# Refining a minibinder against a glyoxalase-like domain-containing protein

The target is a glyoxalase-like domain-containing protein.

Target sequence: MTETNEPAETAETADTPRTAETPAPATPAPLHWKLVIDCANPQSQADFWAAALHYAVEDNSAFIERLLELGAVPREAVVEFHARLAFRDLVAVRHPDDPYDQDSGTGLGRRLLFQRVPEAKTGKNRLHLDLHPAAGEREGEVERLERLGASVLRRVKEPGGEWVVMADPEGNEFCVQ

Starting binder: MSEEEKEKLIEELAKIIAELQLMGFPGPPKMSREEIEELIDEVLEEEGEDPEAVNKIYRKVMKAYFRY

A model of the two together, with the target as the first chain:
């Protein structure tokens, strides 16, 4: 809380004009990333998390139709999901305000990718999401998430704050702050 | 297959592979245009004038990408 801001010293001392200087080299762009979540059922996981976050399930159907016509993927790699074609083993959800690739439906911004794997979850995850409802809305969101298929694991009250630890339908832990 | 048709096919396959990588399908290191062309040439030598040679090309390149 006290970390507002300490003004940098350098703001006052820039005596040398910069108009004649060679431009500074460009700063390297930050890496883009997406979060990949291994799962048993990418379709149901995508539905849960799209509803939980108010994200959109990606529509890959036009791309899949093209791949099937070309013989580039076997029919066994494709399922129906929300009355359109989807990959059996990969489904993603994306932030609805972020750009996406029109040809494939792939989100280019904030994105969770659910990947089918044969291995069951066997321990506590070492990564988790923190969800931040508006002030006063935590318990309403917990109830909503339970109706979507999540479970409460525990409620935490500490001098530093309160939150609810939940599990998604496949047991992945996350917090509602 | 004419050289022009082969060039278009290489471009289409490279685009499909780029889309699969963007989507997050795990695959080999980036397949080069040269690698795609080699796989095309292998199918064309094996299949001759089979009407389904193009579909077999897509299948072979995708198998190489997916390692299935």
């Amino acid at each position: 809380m006290t970390e507002t801001n300490e003004p940098a010293e350098t703001a006052e001392t820039a005596d040398t004009p910069r108009t004649a200087e060679t431009p500074a080299p460009a700063t390297p762009a930050p890496l883009h990333w997406k979060l990949v979540i291994d799962c048993a059922n990418p379709q149901s996981q995508a539905d849960f998390w799209a509803a939980a976050l108010h994200y959109a399930v990606e529509d890959n159907s036009a791309f899949i139709e093209r791949l099937l016509e070309l013989g580039a993927v076997p029919r066994e790699a494709v399922v129906e999901f929300h009355a359109r074609l989807a990959f059996r083993d990969l489904v993603a959800v994306r932030h609805p305000d972020d750009p996406y690739d029109q040809d494939s439906g792939t989100g280019l911004g904030r994105r969770l990718l659910f990947q089918r794997v044969p291995e069951a979850k066997t321990g506590k995850n070492r990564l988790h999401l923190d969800l931040h409802p508006a002030a006063g809305e935590r318990e309403g969101e917990v109830e909503r998430l339970e109706r979507l298929g999540a479970s409460v694991l525990r409620r935490v009250k500490e001098p530093g704050g309160e939150w609810v630890v939940m599990a998604d339908p496949e047991g992945n832990e996350f917090c509602v702050q | 297959m004419s050289e022009e048709e082969k060039e278009k096919l290489i471009e289409e396959l490279a685009k499909i592979i780029a889309e699969l990588q963007l989507m997050g399908f795990p695959g080999p290191p980036k397949m080069s245009r040269e690698e795609i062309e080699e796989l095309i040439d292998e199918v064309l030598e094996e299949e001759g004038e089979d009407p389904e040679a193009v579909n077999k090309i897509y299948r072979k390149v995708m198998k190489a990408y997916f390692r299935y």

All complexes described here are computer models, and the binding outcomes are predictions drawn from them, not measurements.

## The first helix and its surroundings

Round 1 changes the binder with I16K and L22A, and predicted binding is greatly reduced. Both positions lie in helix 1, where Ile16 packs against target Phe63 and Leu67, and Leu22 against target Asp101, Thr106 and Leu108. The variant cannot be placed reliably. Putting a charge on a hydrophobic patch and shortening a packed side chain could each be costly.

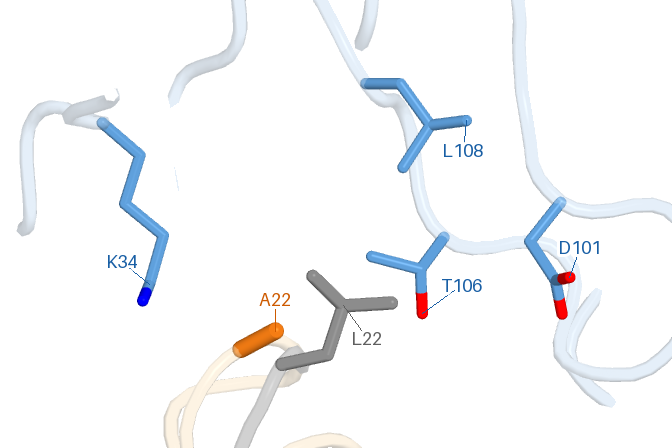
L22A beside target Asp101, Thr106 and Leu108, with the old side chain gray, the new one orange and target residues blue. Here and below, any dashes link polar atoms that lie close in one sampled model; a bond that most other predictions lack is treated as absent in the text.

Round 2 tries E19Q in helix 1 and R59H in helix 3, leaving predicted binding essentially unchanged. Glu19 lies against target Phe63 and hydrogen-bonds to Ser104, but sits near the like charges of Asp101 and Asp103. Gln19 removes that charge, keeps Phe63 and bonds to target Arg66 instead. Position 59 only grazes target Gly71 either way, while binder Asn55 loses its hydrogen bond to the target's Leu70 backbone. Gains and losses may cancel, and the starting design remains the incumbent.

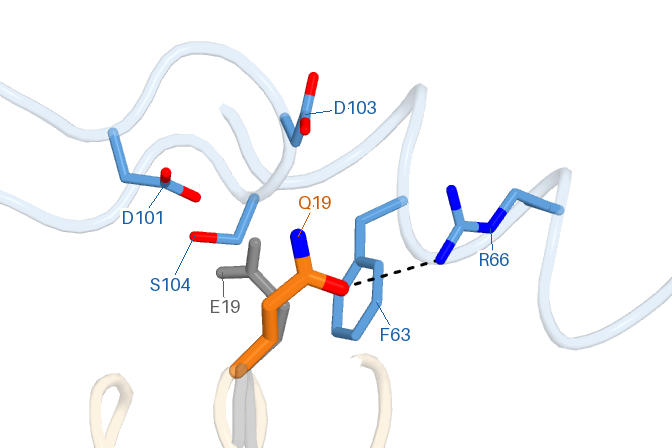
E19Q among target Phe63, Arg66, Asp101, Asp103 and Ser104.

With K15E, M23R and R59K in round 3, the modelled interaction gets much weaker. No trustworthy pose emerges. In the incumbent, Lys15 forms a salt bridge with target Asp103, which glutamate would be expected to repel. Met23, at the end of helix 1, nestles among target Asn60, Phe63, Phe87 and Ser104, with its backbone hydrogen-bonded to Arg111. Arginine probably suits that partly aromatic pocket poorly, whereas R59K is a conservative swap at the margin.

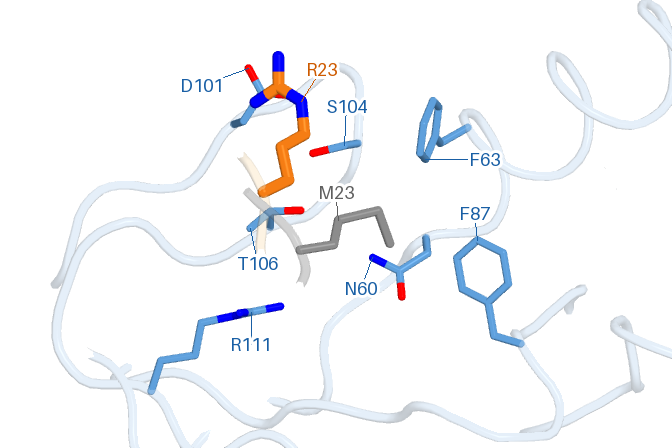
M23R with target Asn60, Phe63, Phe87, Ser104 and Arg111.

Round 4 pairs P26A, in the loop after helix 1, with R59I, and the variant underperforms in silico. The faint contacts of Pro26 with target Gln115 and Arg59 with target Gly71 fade, as does the binder's Asn55 hydrogen bond. These small losses explain little, though removing proline may loosen the loop.

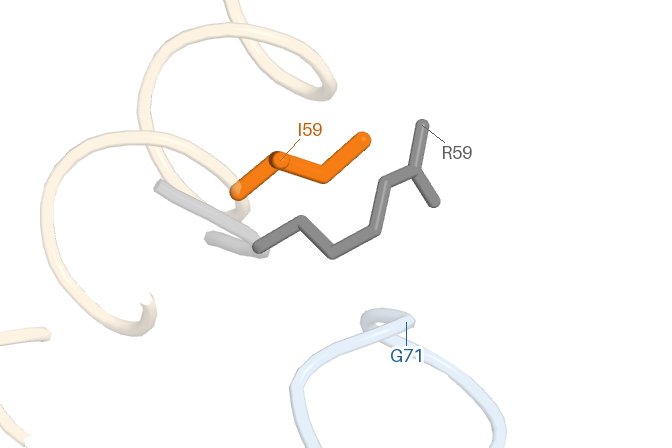
R59I near target Gly71.

Round 5 brings E12D and E19L to helix 1, and the modelled interface improves. Glu12 has no stable partner, but the shorter Asp12 forms a salt bridge with target Arg66. Leu19 packs against target Phe63 and Ser104, giving up a hydrogen bond but placing no charge near Asp101 and Asp103. The binder's Asn55 hydrogen bond is lost here too. Since neutral glutamine brought no net gain in round 2, hydrophobic packing or the new salt bridge may matter more than charge removal alone. Both changes enter the new incumbent.

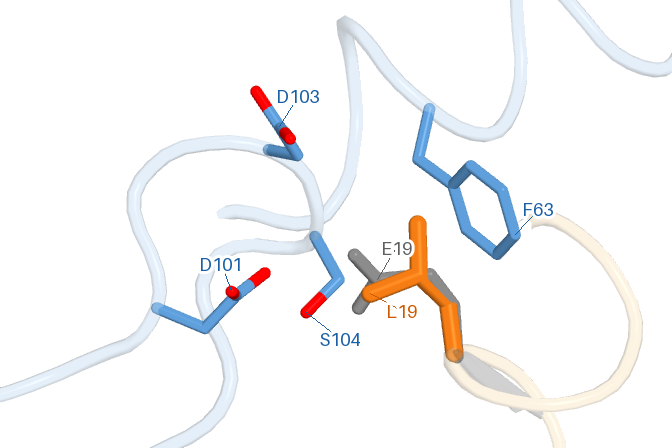
E19L against target Phe63 and Ser104, near Asp101 and Asp103.

## The pocket around target Phe63 and Phe87

In round 6, D12L, M23Q and G24D sharply reduce predicted binding. The model finds no dependable pose. Leucine cannot keep the salt bridge to target Arg66, and glutamine makes the pocket residue polar. Aspartate adds bulk and charge where the loop's Gly24 just brushes target Lys34, Leu90 and Leu113. Any of these could contribute.

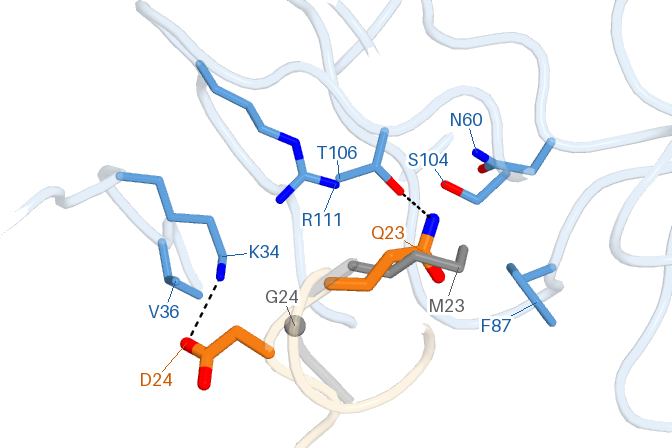
M23Q and G24D near target Lys34, Asn60, Phe87 and Arg111.

Round 7 combines K15V, L20Y, L22G and F25Y, and the modelled interface deteriorates severely. The binder's placement is again uncertain. Valine cannot pair with target Asp103, and glycine removes the Leu22 side chain while potentially destabilizing the helix. The tyrosines bring hydroxyl groups to hydrophobic contacts, where Leu20 meets target Phe63 and Phe25 meets target Phe87 and Leu90.

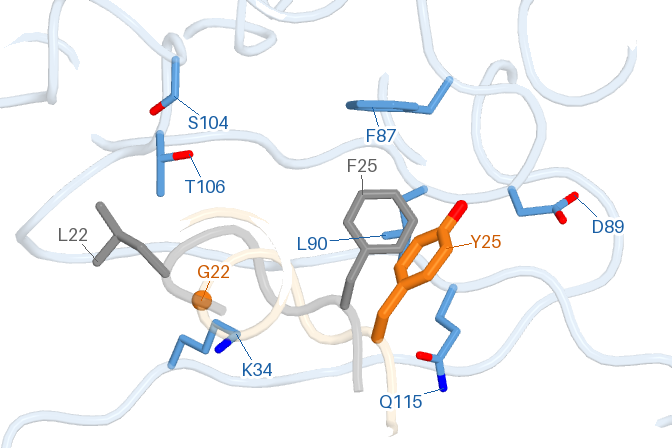
L22G and F25Y with target Phe87, Leu90's neighbor Asp89, Thr106 and Gln115.

The M23Q and Y58L variant of round 8 falls far behind the incumbent in silico. Gln23 hydrogen-bonds to target Asn60, Thr106 and Arg111 and still touches Phe87, but gives up Phe63. In helix 3, Leu58 retains tyrosine's contact with target Leu70. Binder Phe66 reaches target Phe87, while Asp12 loses its salt bridge and Ile16 its contact with target Leu67. New hydrogen bonds need not help, since polar groups must shed water to form them, and here they apparently fail to repay the lost packing.

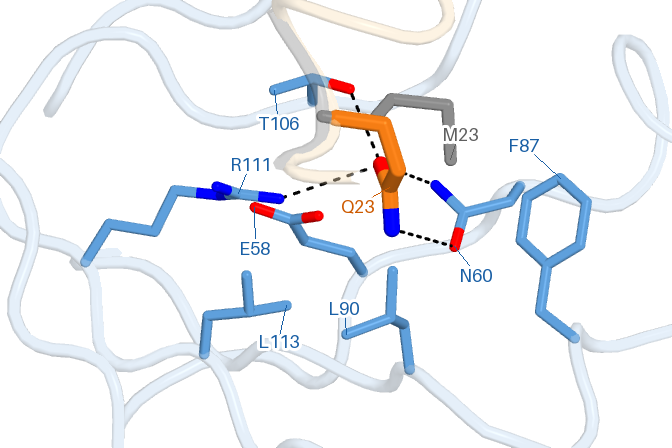
M23Q among target Asn60, Phe87, Thr106 and Arg111.

## The third helix and the central pocket

Round 9 introduces A18E, S32T, N55Q and F66M, and the modelled interaction gets stronger. Positions 18 and 32 make no lasting target contact before or after. In helix 3, Asn55 only skims target Leu70, whereas Gln55 rests on Gly71. Phe66 hardly reaches target Val73, but flexible Met66 packs against both Val73 and Phe87. Binder Leu19 also gains contact with target Asp103, Tyr58 with Ala72, and Arg59 hydrogen-bonds to the Gly71 backbone. A snugger helix 3 is a plausible explanation, though no single change can be credited. All four carry forward.

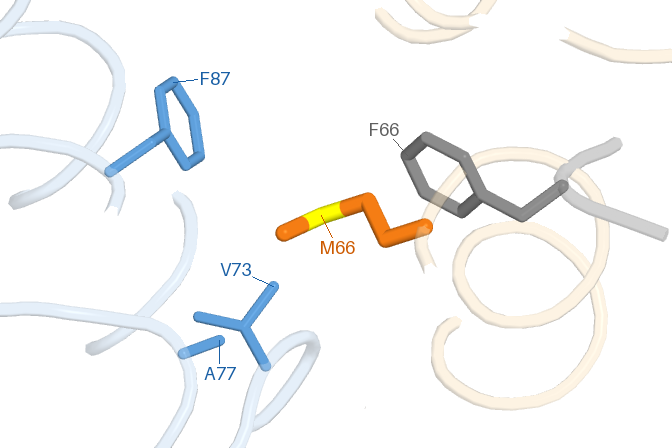
F66M beside target Val73, Ala77 and Phe87, with the old binder superimposed on the new pose.

Predicted binding drops steeply in round 10 with I10L, I16V, M23G and Q55N. Position 10 stays out of the interface. Val16 scarcely reaches the target's Phe63 and Leu67, and Gly23 keeps only the backbone bond to target Arg111. Asn55 leaves target Gly71 to pack on Leu70 and bond to the Glu69 and Leu70 backbones. The binder's Lys15 and Leu19 lose target Asp103, and Arg59 loses its hydrogen bond. Stripping away hydrophobic bulk is the likeliest cause.

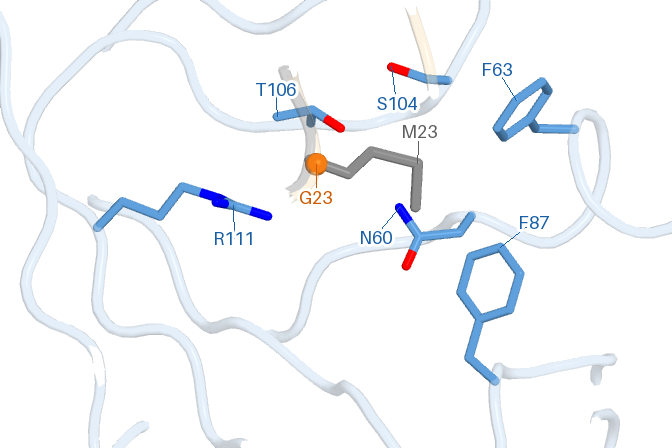
M23G at the pocket of target Asn60, Phe63, Phe87, Ser104 and Arg111.

Round 11 tests L20F and L44F, and the modelled interaction gets weaker. Phe20 keeps leucine's contact with target Phe63 and adds Leu67, while position 44 in helix 2 stays clear of the target. The contacts do not explain the decline, although either ring might strain the binder's own packing.

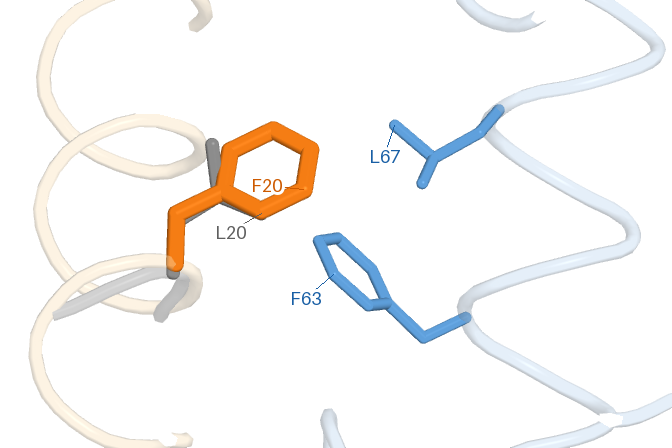
L20F against target Phe63 and Leu67.

After M23I and R67E in round 12, predicted binding is about the same. Ile23 loses target Asn60 but preserves Phe63, Phe87, Ser104 and the backbone bond to Arg111. Binder position 67, in the tail, has no steady partner with either charge, and the Arg59 hydrogen bond disappears. The pocket seems to accept another aliphatic residue, but the incumbent stays.

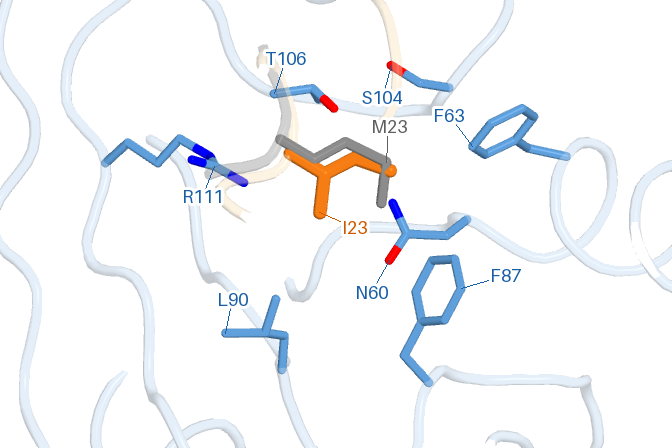
M23I among target Asn60, Phe63, Phe87, Ser104 and Arg111.

Round 13 couples M23I with M62W and performs on a par with the incumbent in silico. Ile23 behaves as before. In helix 3, Met62 touches target Leu67, Ala72 and Val73, whereas Trp62 leaves Leu67 and extends to Pro74, Ala77 and Phe87. Meanwhile, binder Met66 loses target Phe87 and Arg59 loses Ala72. The larger ring may simply displace its neighbors' contacts, and neither change is kept.

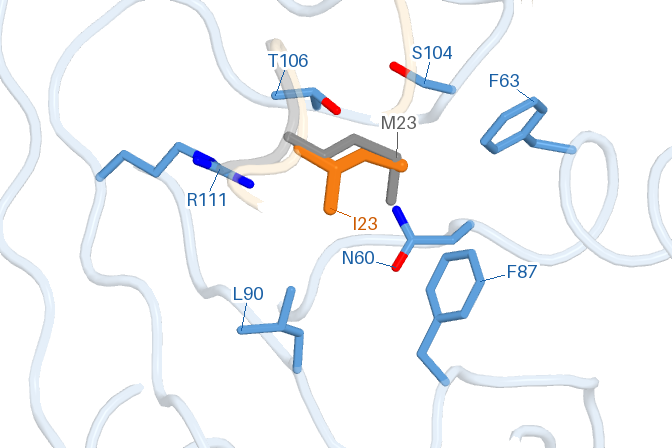
M23I with target Phe63, Phe87, Leu90, Ser104 and Arg111.

## The loop after the first helix and the tail

Round 14 makes M23Y, M66L and Y68R, and the modelled interface deteriorates. The binder shifts position. Tyr23 retains target Asn60, Phe87 and Arg111 but trades Phe63 and Ser104 for Leu90 and Leu113, bonding to the Leu90 backbone. Leu66 loses methionine's hold on target Val73 and Phe87, and Arg68 loses tyrosine's contact with Pro74. Binder Ile16, Gln55 and Tyr58 also shed contacts. Tyrosine may be too bulky for the pocket in the original pose, and the losses near the tail could matter as much.

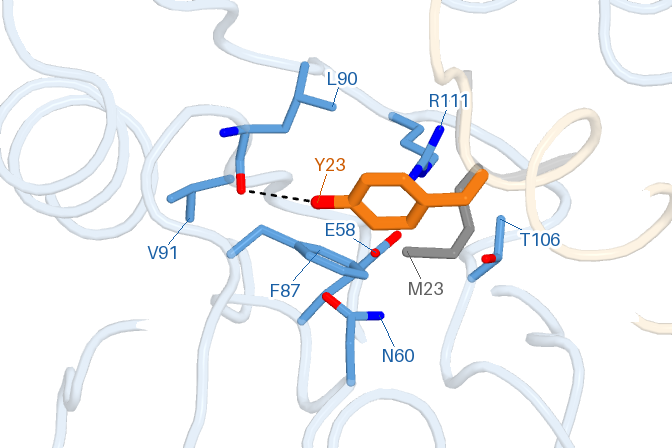
M23Y near target Asn60, Phe87, Leu90 and Arg111.

With I16V, M23R and P26H in round 15, predicted binding is drastically reduced. There is no reliable pose to inspect. Valine shortens a side chain that rests on target Phe63 and Leu67, histidine replaces the rigid proline near target Gln115, and arginine again brings charge to the pocket. Each of these positions was also changed in an earlier variant that fell behind, so the cause stays unresolved.

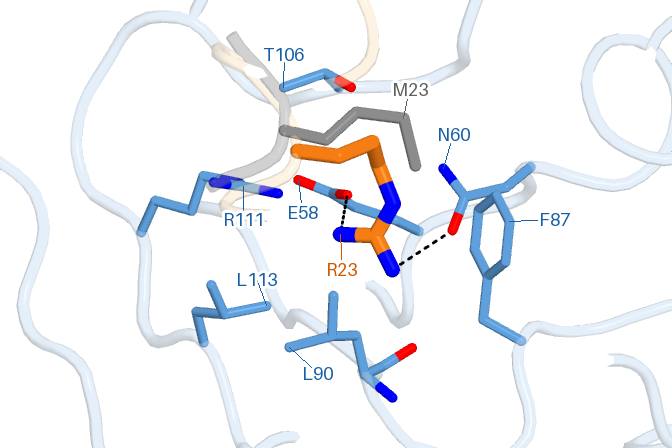
M23R with target Asn60, Phe87, Leu90, Arg111 and Leu113.

Round 16 applies L22M and G24A, and the modelled interaction gets far weaker. Met22 keeps leucine's partners, target Asp101, Thr106 and Leu108. Ala24 presses on target Leu113, which glycine only brushes, and binder Phe25 loses target Phe87. Glycine permits backbone angles unfavorable to other residues, so even a methyl group could distort this turn. That would also fit G24D in round 6, although neither change is tested alone.

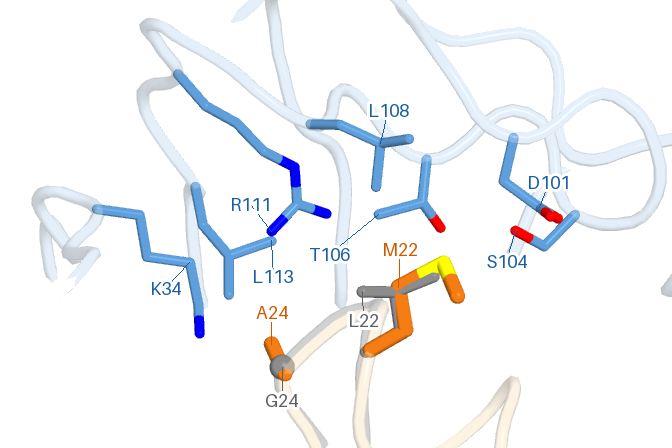
L22M and G24A near target Asp101, Thr106, Leu108 and Leu113.

Round 17 introduces K8A, K30P and Y68W, and the variant outperforms the incumbent in silico. Positions 8 and 30 have no steady target contact in either design. At the binder's tip, Tyr68 rests only on target Pro74, while Trp68 spreads across Ala72, Val73, Pro74, Ala77 and Phe87. The gain comes despite binder Lys15 and Leu19 losing target Asp103 and Gln55 losing Gly71. Broad hydrophobic coverage is the likeliest reason, though alanine and proline might also steady the fold. All three changes are retained.

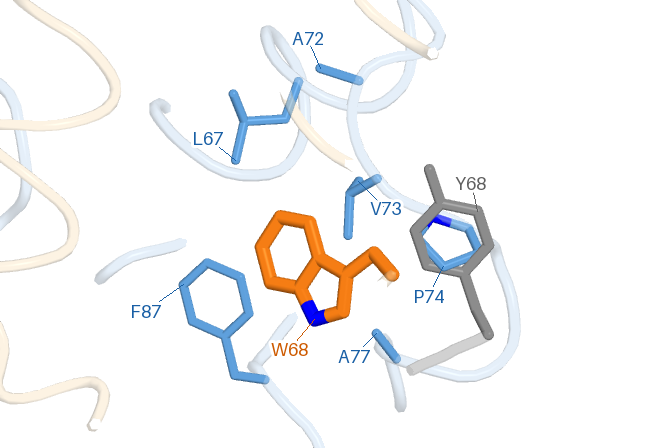
Y68W against target Ala72, Val73, Pro74, Ala77 and Phe87, with the old binder superimposed on the new pose.

## What this target wants from a binder

The best design comes from round 17 and carries K8A, E12D, A18E, E19L, K30P, S32T, N55Q, F66M and Y68W. Its complex is confidently modelled, and its predicted binding is far better than that of the starting design.

Final binder: MSEEEKEALIEDLAKIIELLQLMGFPGPPPMTREEIEELIDEVLEEEGEDPEAVQKIYRKVMKAYMRW

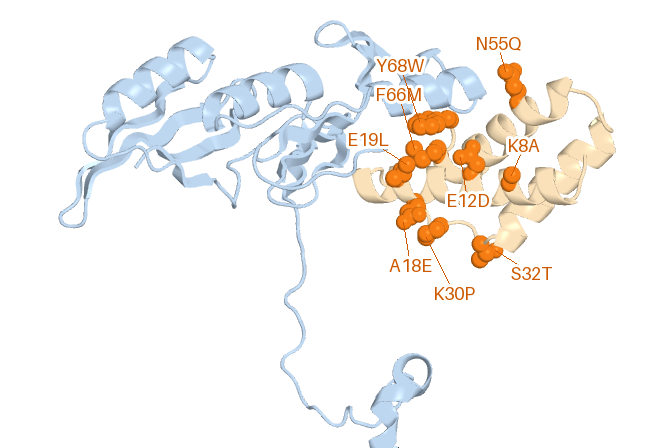
The whole final complex, with the target pale blue, the binder pale orange and side chains that differ from the start as orange spheres.

The predictions favor a hydrophobic face on helix 1, with binder Ile16, Leu19 and Leu20 covering target Phe63 and Leu22 reaching target Thr106 and Leu108. Binder position 23 appears to need a medium-sized nonpolar side chain, methionine or isoleucine, between target Phe63 and Phe87, with its backbone bonded to Arg111. The following loop fares best with Gly24, Phe25 and Pro26 intact.

On the other side, the models favor binder Tyr58 and Met62 against the target's Leu70 to Ala72 stretch, and a large aromatic residue at position 68 spanning target Pro74, Ala77 and Phe87. At the rim, binder Asp12 complements target Arg66, while the salt bridge from binder Lys15 seems dispensable.

The predictions argue against charged, polar, tiny or bulky aromatic residues at binder position 23, against shortening positions 16 or 22, and against adding a side chain at position 24. Because every round combines changes, these preferences are inferences, best supported where they recur.